Mutating a minibinder against the bacterial protein Hcp

The surface this minibinder covers on Hcp, a secreted protein of the bacterial type VI secretion system, is a stretch of strands bordered by loops, including the target's C-terminal tail. Small nonpolar side chains and prolines lie there among charged residues and exposed backbone groups. All structures and binding outcomes below come from computation, and none has been measured.

Target sequence: MSLNAYLTVKGKKQGNFNGSVLQKGRENTIFVHSYTHDIALPLDANTGLPRGFRVHKPFIITKELDKSSPMFMQALCTNESLPQWNLQCSGPLLNAGIGGVGTEKTIYTIALTNASIVSIREYMSDNQNPTQTAINPREEISFAYQKIQWTWSEGSITASDDWTPPGV

Starting binder sequence: SLELIRIAYRFIFKIEREHKDLNFSLFLPPEEENLMYLWTRVKSDEEKKKAKELLEKLKEEIEKEFKEKGIDKEVKLDIEQ

Folding the sequences together gives this model.
Amino acid sequence: MSLNAYLTVKGKKQGNFNGSVLQKGRENTIFVHSYTHDIALPLDANTGLPRGFRVHKPFIITKELDKSSPMFMQALCTNESLPQWNLQCSGPLLNAGIGGVGTEKTIYTIALTNASIVSIREYMSDNQNPTQTAINPREEISFAYQKIQWTWSEGSITASDDWTPPGV
Amino acid sequence: SLELIRIAYRFIFKIEREHKDLNFSLFLPPEEENLMYLWTRVKSDEEKKKAKELLEKLKEEIEKEFKEKGIDKEVKLDIEQ
């Protein structure tokens, strides 16, 4: 079973970051090829037990270049706040019965609150290398955030974490 | 608060691109408002030596930018083995 991930972003200055997805019901979302996110709990070297608060790494996505790419670069260069950031992971309809092949439904959502861009790395493989000529240019975008929320759609099972100290 | 996180991870990310075997993270202790830790977990004395050298460089760069932006935070290192 494979999942597809679709991102929606709204910037405080530029508004909606429309991507190039054309699928009905997901128009103008951003197709995400992969993401990486780490939260860890440091341990005390003497006891092996947790010794502090969890640490949050930036949320990292990889996508092909699309309509949203210049808007992300502008947001990085101007340090634009991203008040809305939602990643929807979609998979087959598990409860749609046997006839559900080819139908997608959101099963898992990640939302970031008060996000901003830390880094963008654009890259394209050498198009003169025969093993790599079909690979479109990609970008890796890293997002810092104040709060993260995870939701499992069936049953609306939700968790969240606001990890930054107040008052700085 | 997001500004200092963004500054610290900008420098961390730059170094992690050059040293993909290391993973550095930020810790903000709630009871010590003037402190920020740069944390990593290492598996050997060799990795510890390398991580310490890189974290000292990170500390200098981050503290310089904090001073320029009026952020009153002392950066400390925490290498877990």
């Amino acid at each position: 079973m494979s999942l597809n991930a679709y991102l929606t972003v709204k910037g405080k200055k530029q508004g909606n970051f429309n991507g190039s997805v054309l699928q009905k019901g997901r128009e103008n979302t951003i197709f995400v090829h992969s993401y990486t996110h780490d939260i860890a709990l440091p341990l005390d070297a003497n006891t092996g037990l947790p010794r502090g608060f969890r640490v949050h790494k930036p949320f990292i996505i990889t996508k092909e270049l699309d309509k949203s790419s210049p808007m992300f670069m502008q947001a990085l260069c101007t340090n634009e706040s991203l008040p809305q950031w939602n990643l929807q992971c979609s998979g087959p309809l598990l409860n749609a019965g046997i006839g559900g092949v080819g139908t997608e439904k959101t099963i898992y959502t990640i939302a970031l609150t008060n996000a901003s861009i830390v880094s963008i790395r654009e890259y394209m493989s050498d198009n003169q290398n025969p093993t790599q000529t079909a690979i479109n240019p990609r970008e890796e975008i890293s997002f810092a955030y104040q709060k993260i929320q995870w939701t499992w759609s069936e049953g609306s099972i939700t968790a969240s974490d606001d990890w930054t100290p107040p008052g700085v | 608060s997001l500004e200092l996180i963004r500054i610290a991870y900008r420098f961390i990310f730059k170094i992690e691109r050059e040293h993909k075997d290391l993973n550095f993270s930020l810790f903000l202790p709630p009871e010590e408002e003037n402190l920020m830790y740069l944390w990593t977990r290492v598996k050997s004395d060799e990795e510890k030596k390398k991580a310490k050298e890189l974290l000292e460089k990170l500390k200098e760069e981050i503290e310089k930018e904090f001073k320029e932006k009026g952020i009153d935070k002392e950066v400390k290192l925490d290498i877990e083995q």

The binder, 81 residues long, meets this surface with its first helix, its strands and nearby loops. Each variant carries one binder mutation and is compared with the incumbent, the best design so far, which at first is the starting sequence.

The first variant changes tryptophan 39 to leucine in the binder's second strand, where the indole rests against the target's Ala40, Pro42 and Val55. The mutation is predicted to diminish binding. The model cannot place this variant reliably, so its contacts are unknown, but leucine is probably too small to cover the same nonpolar patch.

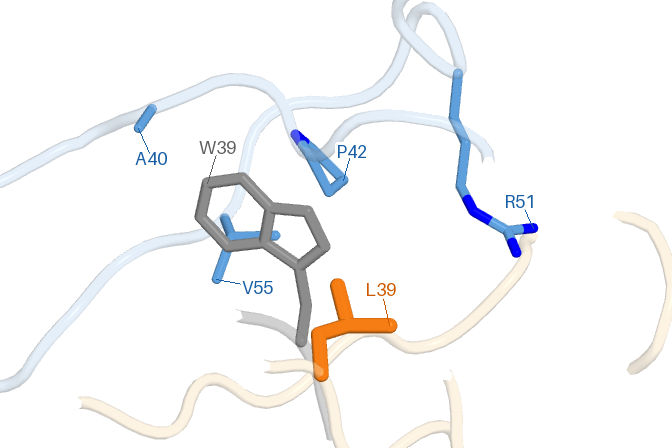
Tryptophan 39 to leucine beside target Ala40, Pro42, Arg51 and Val55, with the old side chain gray, the new one orange and target residues blue, as in all close-ups. Only one of the repeated predictions is pictured each time, with dashes for its possible hydrogen bonds; the text counts only contacts that most of the models share.

Next comes tyrosine 9 to lysine, in the first helix. The tyrosine lies against the target's Lys57 and Pro58 and hydrogen bonds to the backbone of His56. Predicted binding is greatly reduced. No trustworthy arrangement of the complex emerges. Lysine gives up the ring and its hydroxyl and would bring positive charge near Lys57, either of which could be costly.

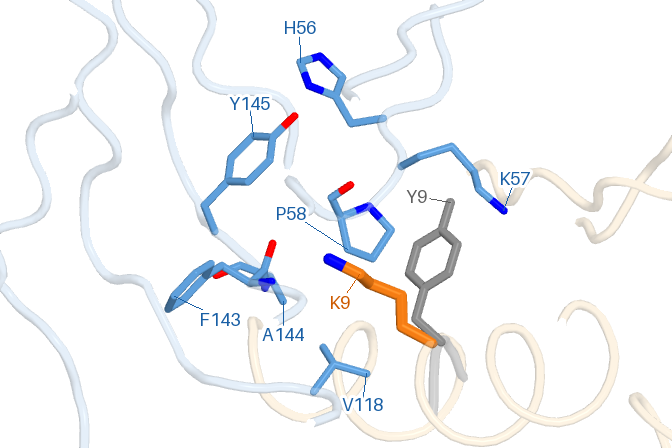
Tyrosine 9 to lysine, overlaid on the earlier design's pose, with target His56, Lys57, Pro58 and neighbors.

Tryptophan 39 to methionine again replaces the ring that covers the target's Ala40, Pro42 and Val55. This variant underperforms in silico, and its placement is uncertain. Methionine is long and adaptable, but it may lack the breadth that this patch seems to need.

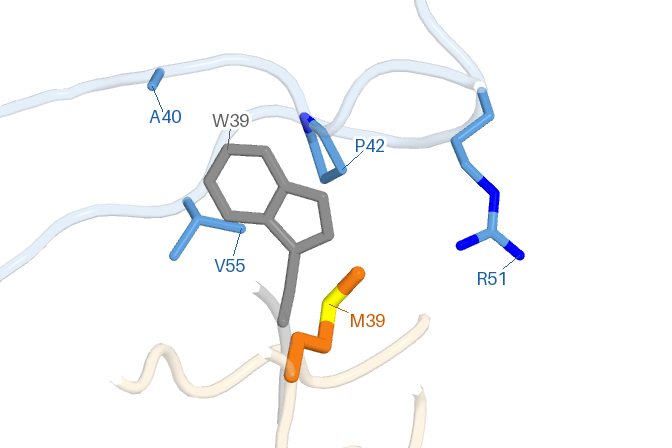
Tryptophan 39 to methionine with target Ala40, Pro42, Arg51 and Val55.

In the first helix, arginine 6 to aspartate alters a side chain that leans on the target's Asn79 and hydrogen bonds both to it and to the backbone of Ile117. The predicted effect is strongly negative, with no dependable binding geometry. Aspartate is much shorter and ordinarily cannot donate a side-chain hydrogen bond, so it likely cannot link these partners.

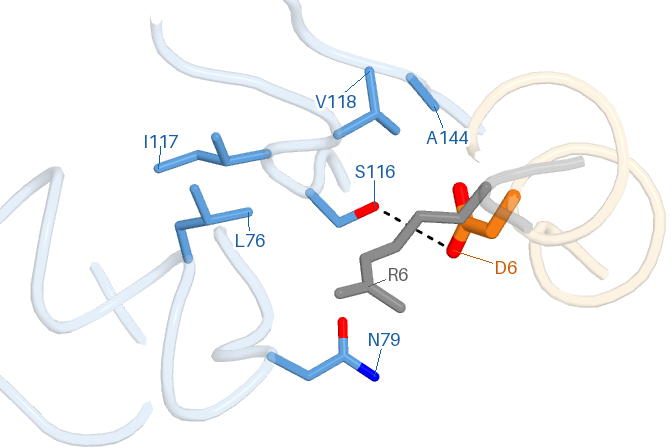
Arginine 6 to aspartate among target residues including Asn79, Ser116 and Ile117.

Phenylalanine 24 to tryptophan falls in a binder loop, at a residue whose backbone hydrogen bonds to the target's Lys57. The variant is far inferior by the score, and the model is unsure where it sits. Tryptophan offers the same backbone groups, so the old contact does not explain the loss. The larger ring may distort the loop that presents them.

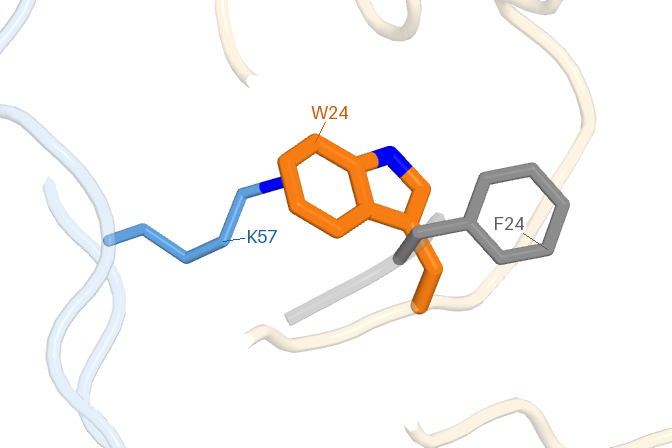
Phenylalanine 24 to tryptophan, superimposed on the earlier design's pose, with target Lys57.

Arginine 17 to methionine removes a charge from the first helix. The arginine hydrogen bonds to the target's Ser119 and lies against Arg121, despite their like charges. Predicted binding is reduced, and the variant has no well-defined position on the target. Any relief from repulsion is apparently outweighed, perhaps because methionine is a poor partner for this polar corner.

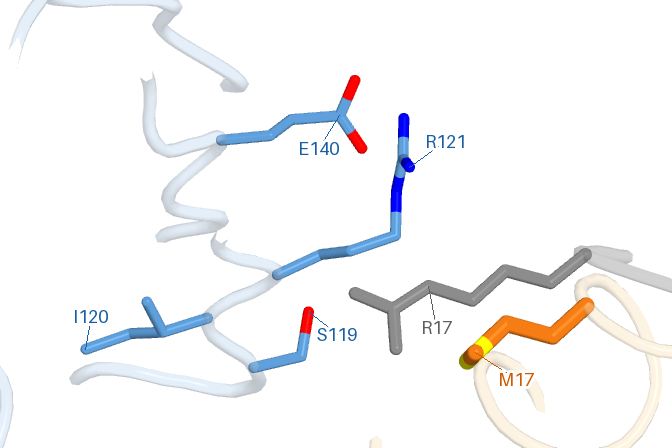
Arginine 17 to methionine with target Ser119, Ile120, Arg121 and Glu140.

On the second strand, arginine 41 to phenylalanine replaces a residue that only grazes the target's Leu41, Pro42 and Leu43. The change is predicted to diminish binding sharply. The resulting complex is too uncertain to interpret, and such light original contacts hardly account for the drop. A rigid ring may fit poorly where a flexible polar chain could adjust.

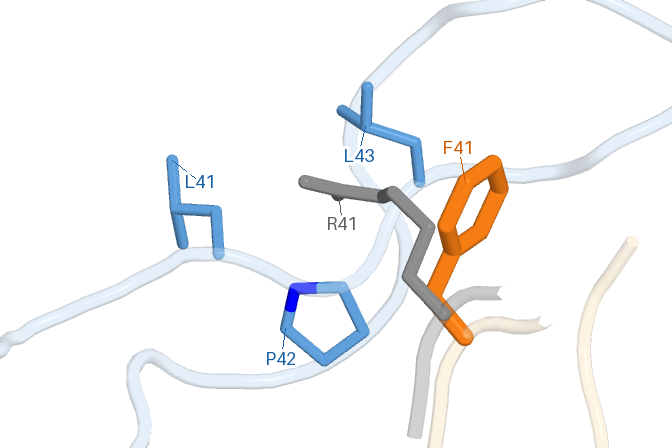
Arginine 41 to phenylalanine next to target Leu41, Pro42 and Leu43.

At the binder's N-terminus, serine 1 to tyrosine enlarges a residue that touches Val168 at the end of the target's tail. Predicted binding is essentially unchanged. The tyrosine settles against Trp163 and Thr164 instead. Elsewhere, the binder's Phe13 gains contact with target Lys57, while its Tyr9 loses the hydrogen bond to His56. These exchanges may simply cancel, and the starting design remains the incumbent.

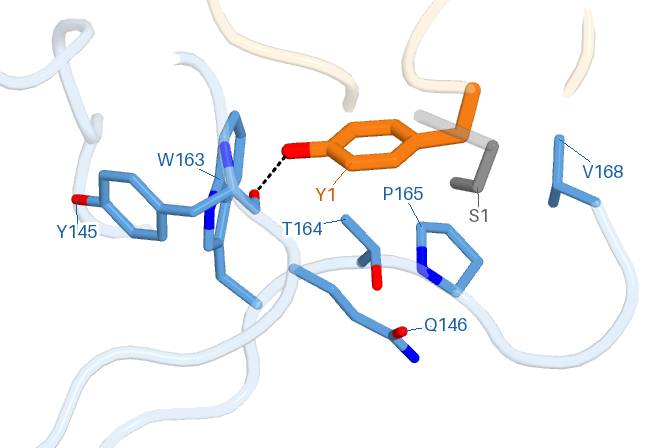
Serine 1 to tyrosine with nearby target residues, including Trp163, Thr164 and Val168.

Tryptophan 39 to phenylalanine puts a different aromatic side chain at the position facing the target's Ala40, Pro42 and Val55. The predicted effect is negative, and again no reliable complex is obtained. Leucine, methionine and phenylalanine all fall short here, suggesting that the size and shape of the indole matter beyond hydrophobic or aromatic character alone.

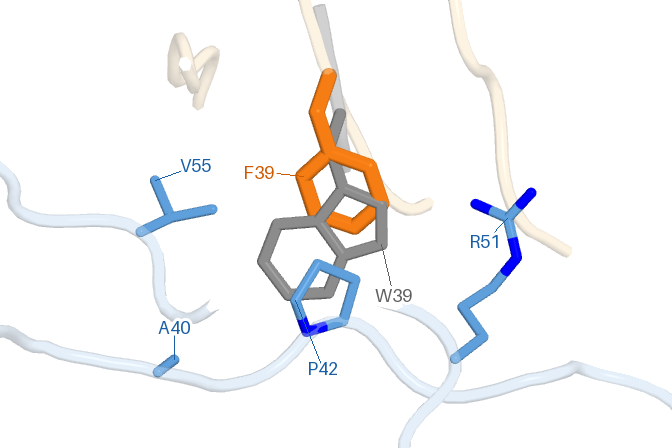
Tryptophan 39 to phenylalanine with target Ala40, Pro42, Arg51 and Val55.

Leucine 26 to valine shortens a side chain in the first strand that makes only glancing contact with the target's Val55. The mutation is predicted to boost binding greatly, and this variant becomes the incumbent. Valine, too, only brushes Val55. The binder's Phe13 gains contact with target Lys57, while Tyr9 loses its hydrogen bond to His56 and Ser25 leaves Val55.

These contacts do not explain the gain, especially as the same Phe13 and Tyr9 shifts accompany the neutral mutation at position 1. Beta-branched residues such as valine favor strands, so a plausible inference is that valine steadies this part of the binder.

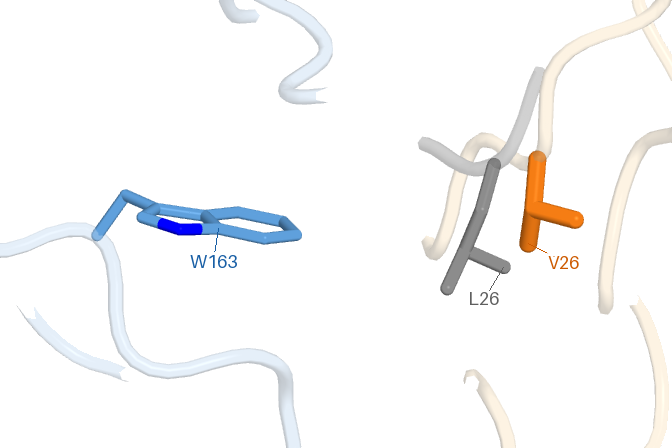
Leucine 26 to valine with target Trp163.

With Val26 carried forward, asparagine 23 to aspartate places a charge on a loop residue that hydrogen bonds to the target's Lys57. The variant is inferior by the score. Aspartate does form a salt bridge with Lys57, and the binder's Leu2 gains contact with target Asn114. However, the binder's Tyr9 and Phe13 both come away from Lys57, and Phe13 also leaves Ile60. The new ion pair may cost more in helix packing than it returns.

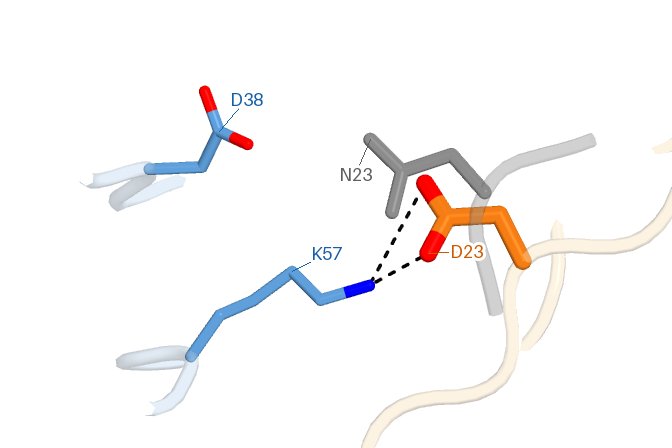
Asparagine 23 to aspartate with target Asp38 and Lys57.

Isoleucine 71 to lysine affects a binder loop residue with no persistent target contact. The variant performs about as well as the incumbent in silico and is not kept. Lysine finds no lasting partner either, as might be expected away from the interface. The binder's Ser25 regains target Val55, while Phe13 loses Lys57 and Pro30 loses Phe53.

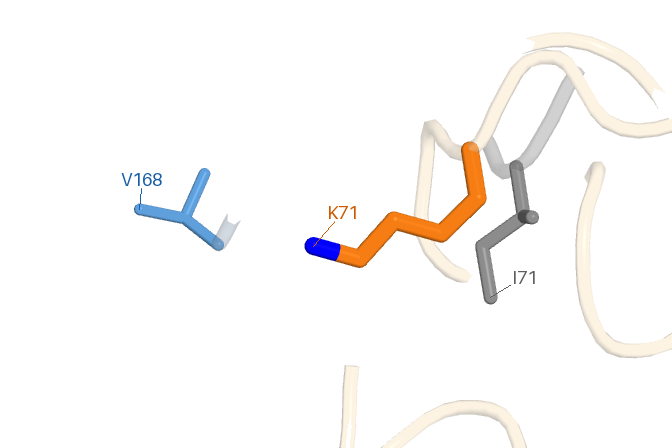
Isoleucine 71 to lysine with target Val168.

In the third strand, glutamate 80 to histidine replaces a residue that rests on the target's Leu43 and hydrogen bonds to its backbone. Predicted binding is much reduced. Histidine keeps both interactions, so the contacts leave the result unexplained. Glutamate's particular combination of reach, flexibility and negative charge may suit this edge, near the target's Arg51.

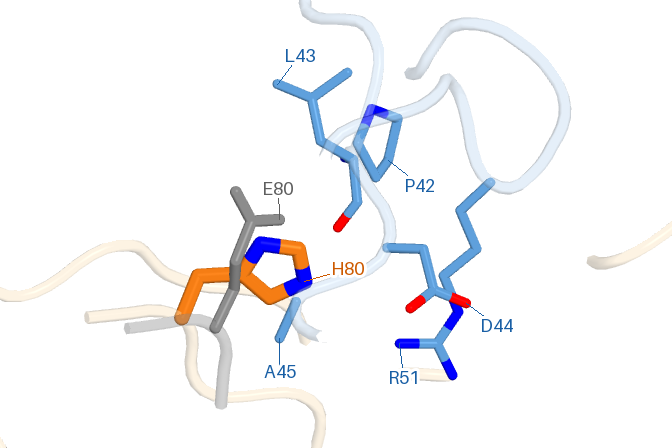
Glutamate 80 to histidine with target Pro42, Leu43, Asp44, Ala45 and Arg51.

Phenylalanine 27 to tyrosine adds a hydroxyl to a first-strand ring lying against the target's Gly52, Phe53 and Val55. This variant outperforms the incumbent in silico and takes its place. Tyrosine stays on Phe53 and Val55 but leaves Gly52, and the binder's Pro30 loses contact with Phe53. No new hydrogen bond to the target appears, so the contacts do not account for the gain. The hydroxyl may suit a partly exposed position while the ring preserves the main packing.

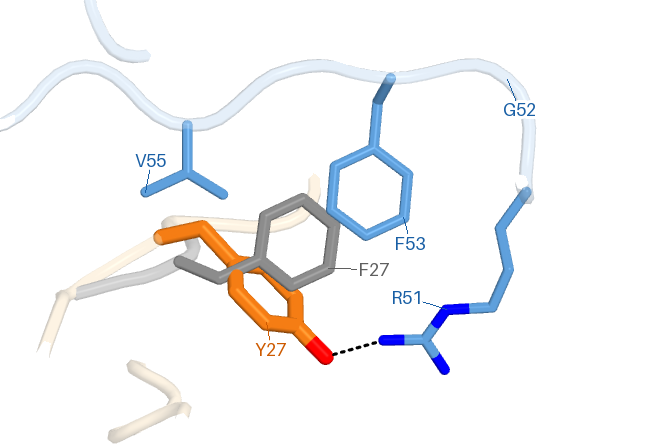
Phenylalanine 27 to tyrosine with target Arg51, Gly52, Phe53 and Val55.

On the incumbent bearing Val26 and Tyr27, glutamate 80 to aspartate shortens the side chain that touches the target's Leu43 and bonds to its backbone. The predicted effect is negative. Aspartate keeps that hydrogen bond, packs against Pro42 rather than Leu43, and adds a salt bridge to Arg51. Meanwhile, target Phe53 loses the binder's Tyr27 and regains Pro30. The shorter reach may shift the binder unfavorably. Taken with the histidine result, this suggests that neither the hydrogen bond nor the charge is sufficient.

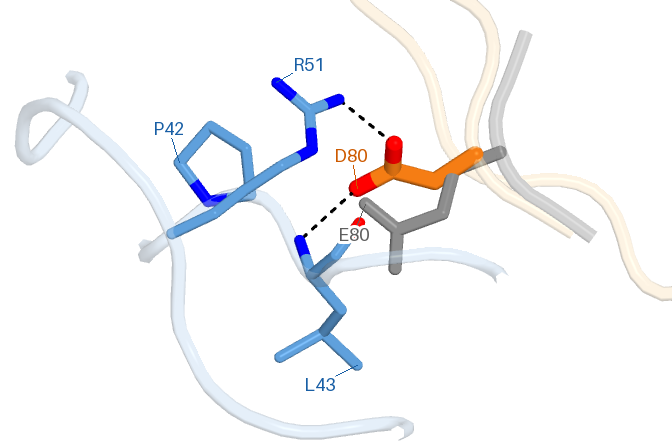
Glutamate 80 to aspartate with target Pro42, Leu43 and Arg51.

Proline 29 to valine changes a loop residue just past the first strand, in faint contact with the target's Pro166. Predicted binding is reduced. Valine lightly touches target Phe53 instead, an exchange that explains little. Proline restricts the backbone and may help hold the neighboring binder residues in position.

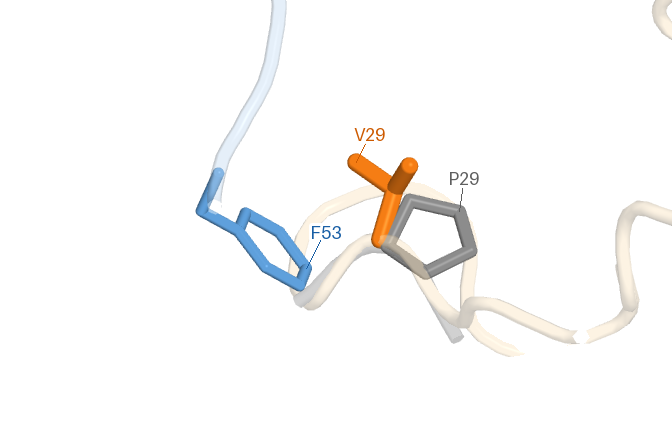
Proline 29 to valine with target Phe53.

The best design overall carries leucine 26 to valine and phenylalanine 27 to tyrosine. It is far superior to the start by the score, and its interface is predicted with confidence.

Final binder sequence: SLELIRIAYRFIFKIEREHKDLNFSVYLPPEEENLMYLWTRVKSDEEKKKAKELLEKLKEEIEKEFKEKGIDKEVKLDIEQ

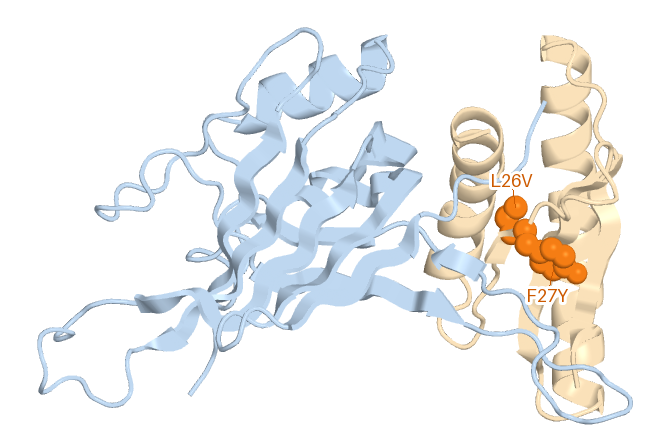
The whole final complex, with the target pale blue, the binder pale orange and side chains that differ from the start as orange spheres.

For this target, the predictions favor aromatic rings on the binder's first helix: Tyr9 over the target's Lys57 and Pro58, with Phe13 also reaching Ile60, Val118 and Ser142 in the model. Target Lys57 is further held by a salt bridge from Glu16 and hydrogen bonds from Asn23 and the backbone of Phe24. Long polar side chains suit the helix's flanks, where Arg6 bonds to target Asn79 and the Ile117 backbone, and Arg17 pairs with target Glu140 in the final model.

On the binder's strands, the predictions favor valine at 26, tyrosine at 27 against target Phe53 and Val55, and a full tryptophan at 39 over target Ala40 and Pro42. The binder's Arg41 and Glu80 finish with hydrogen bonds to the backbone of target Leu41 and Leu43, respectively, while its Asp78 pairs with target Arg51. Binder positions 1 and 71 tolerate the substitutions tried.

The predictions argue against shrinking the binder's Trp39, enlarging Phe24, putting lysine at 9, or giving up Pro29, Glu80 or the arginines at 6, 17 and 41. They also caution against judging a mutation by a new salt bridge alone, since the aspartates at 23 and 80 each make one while losing packing and predicted binding.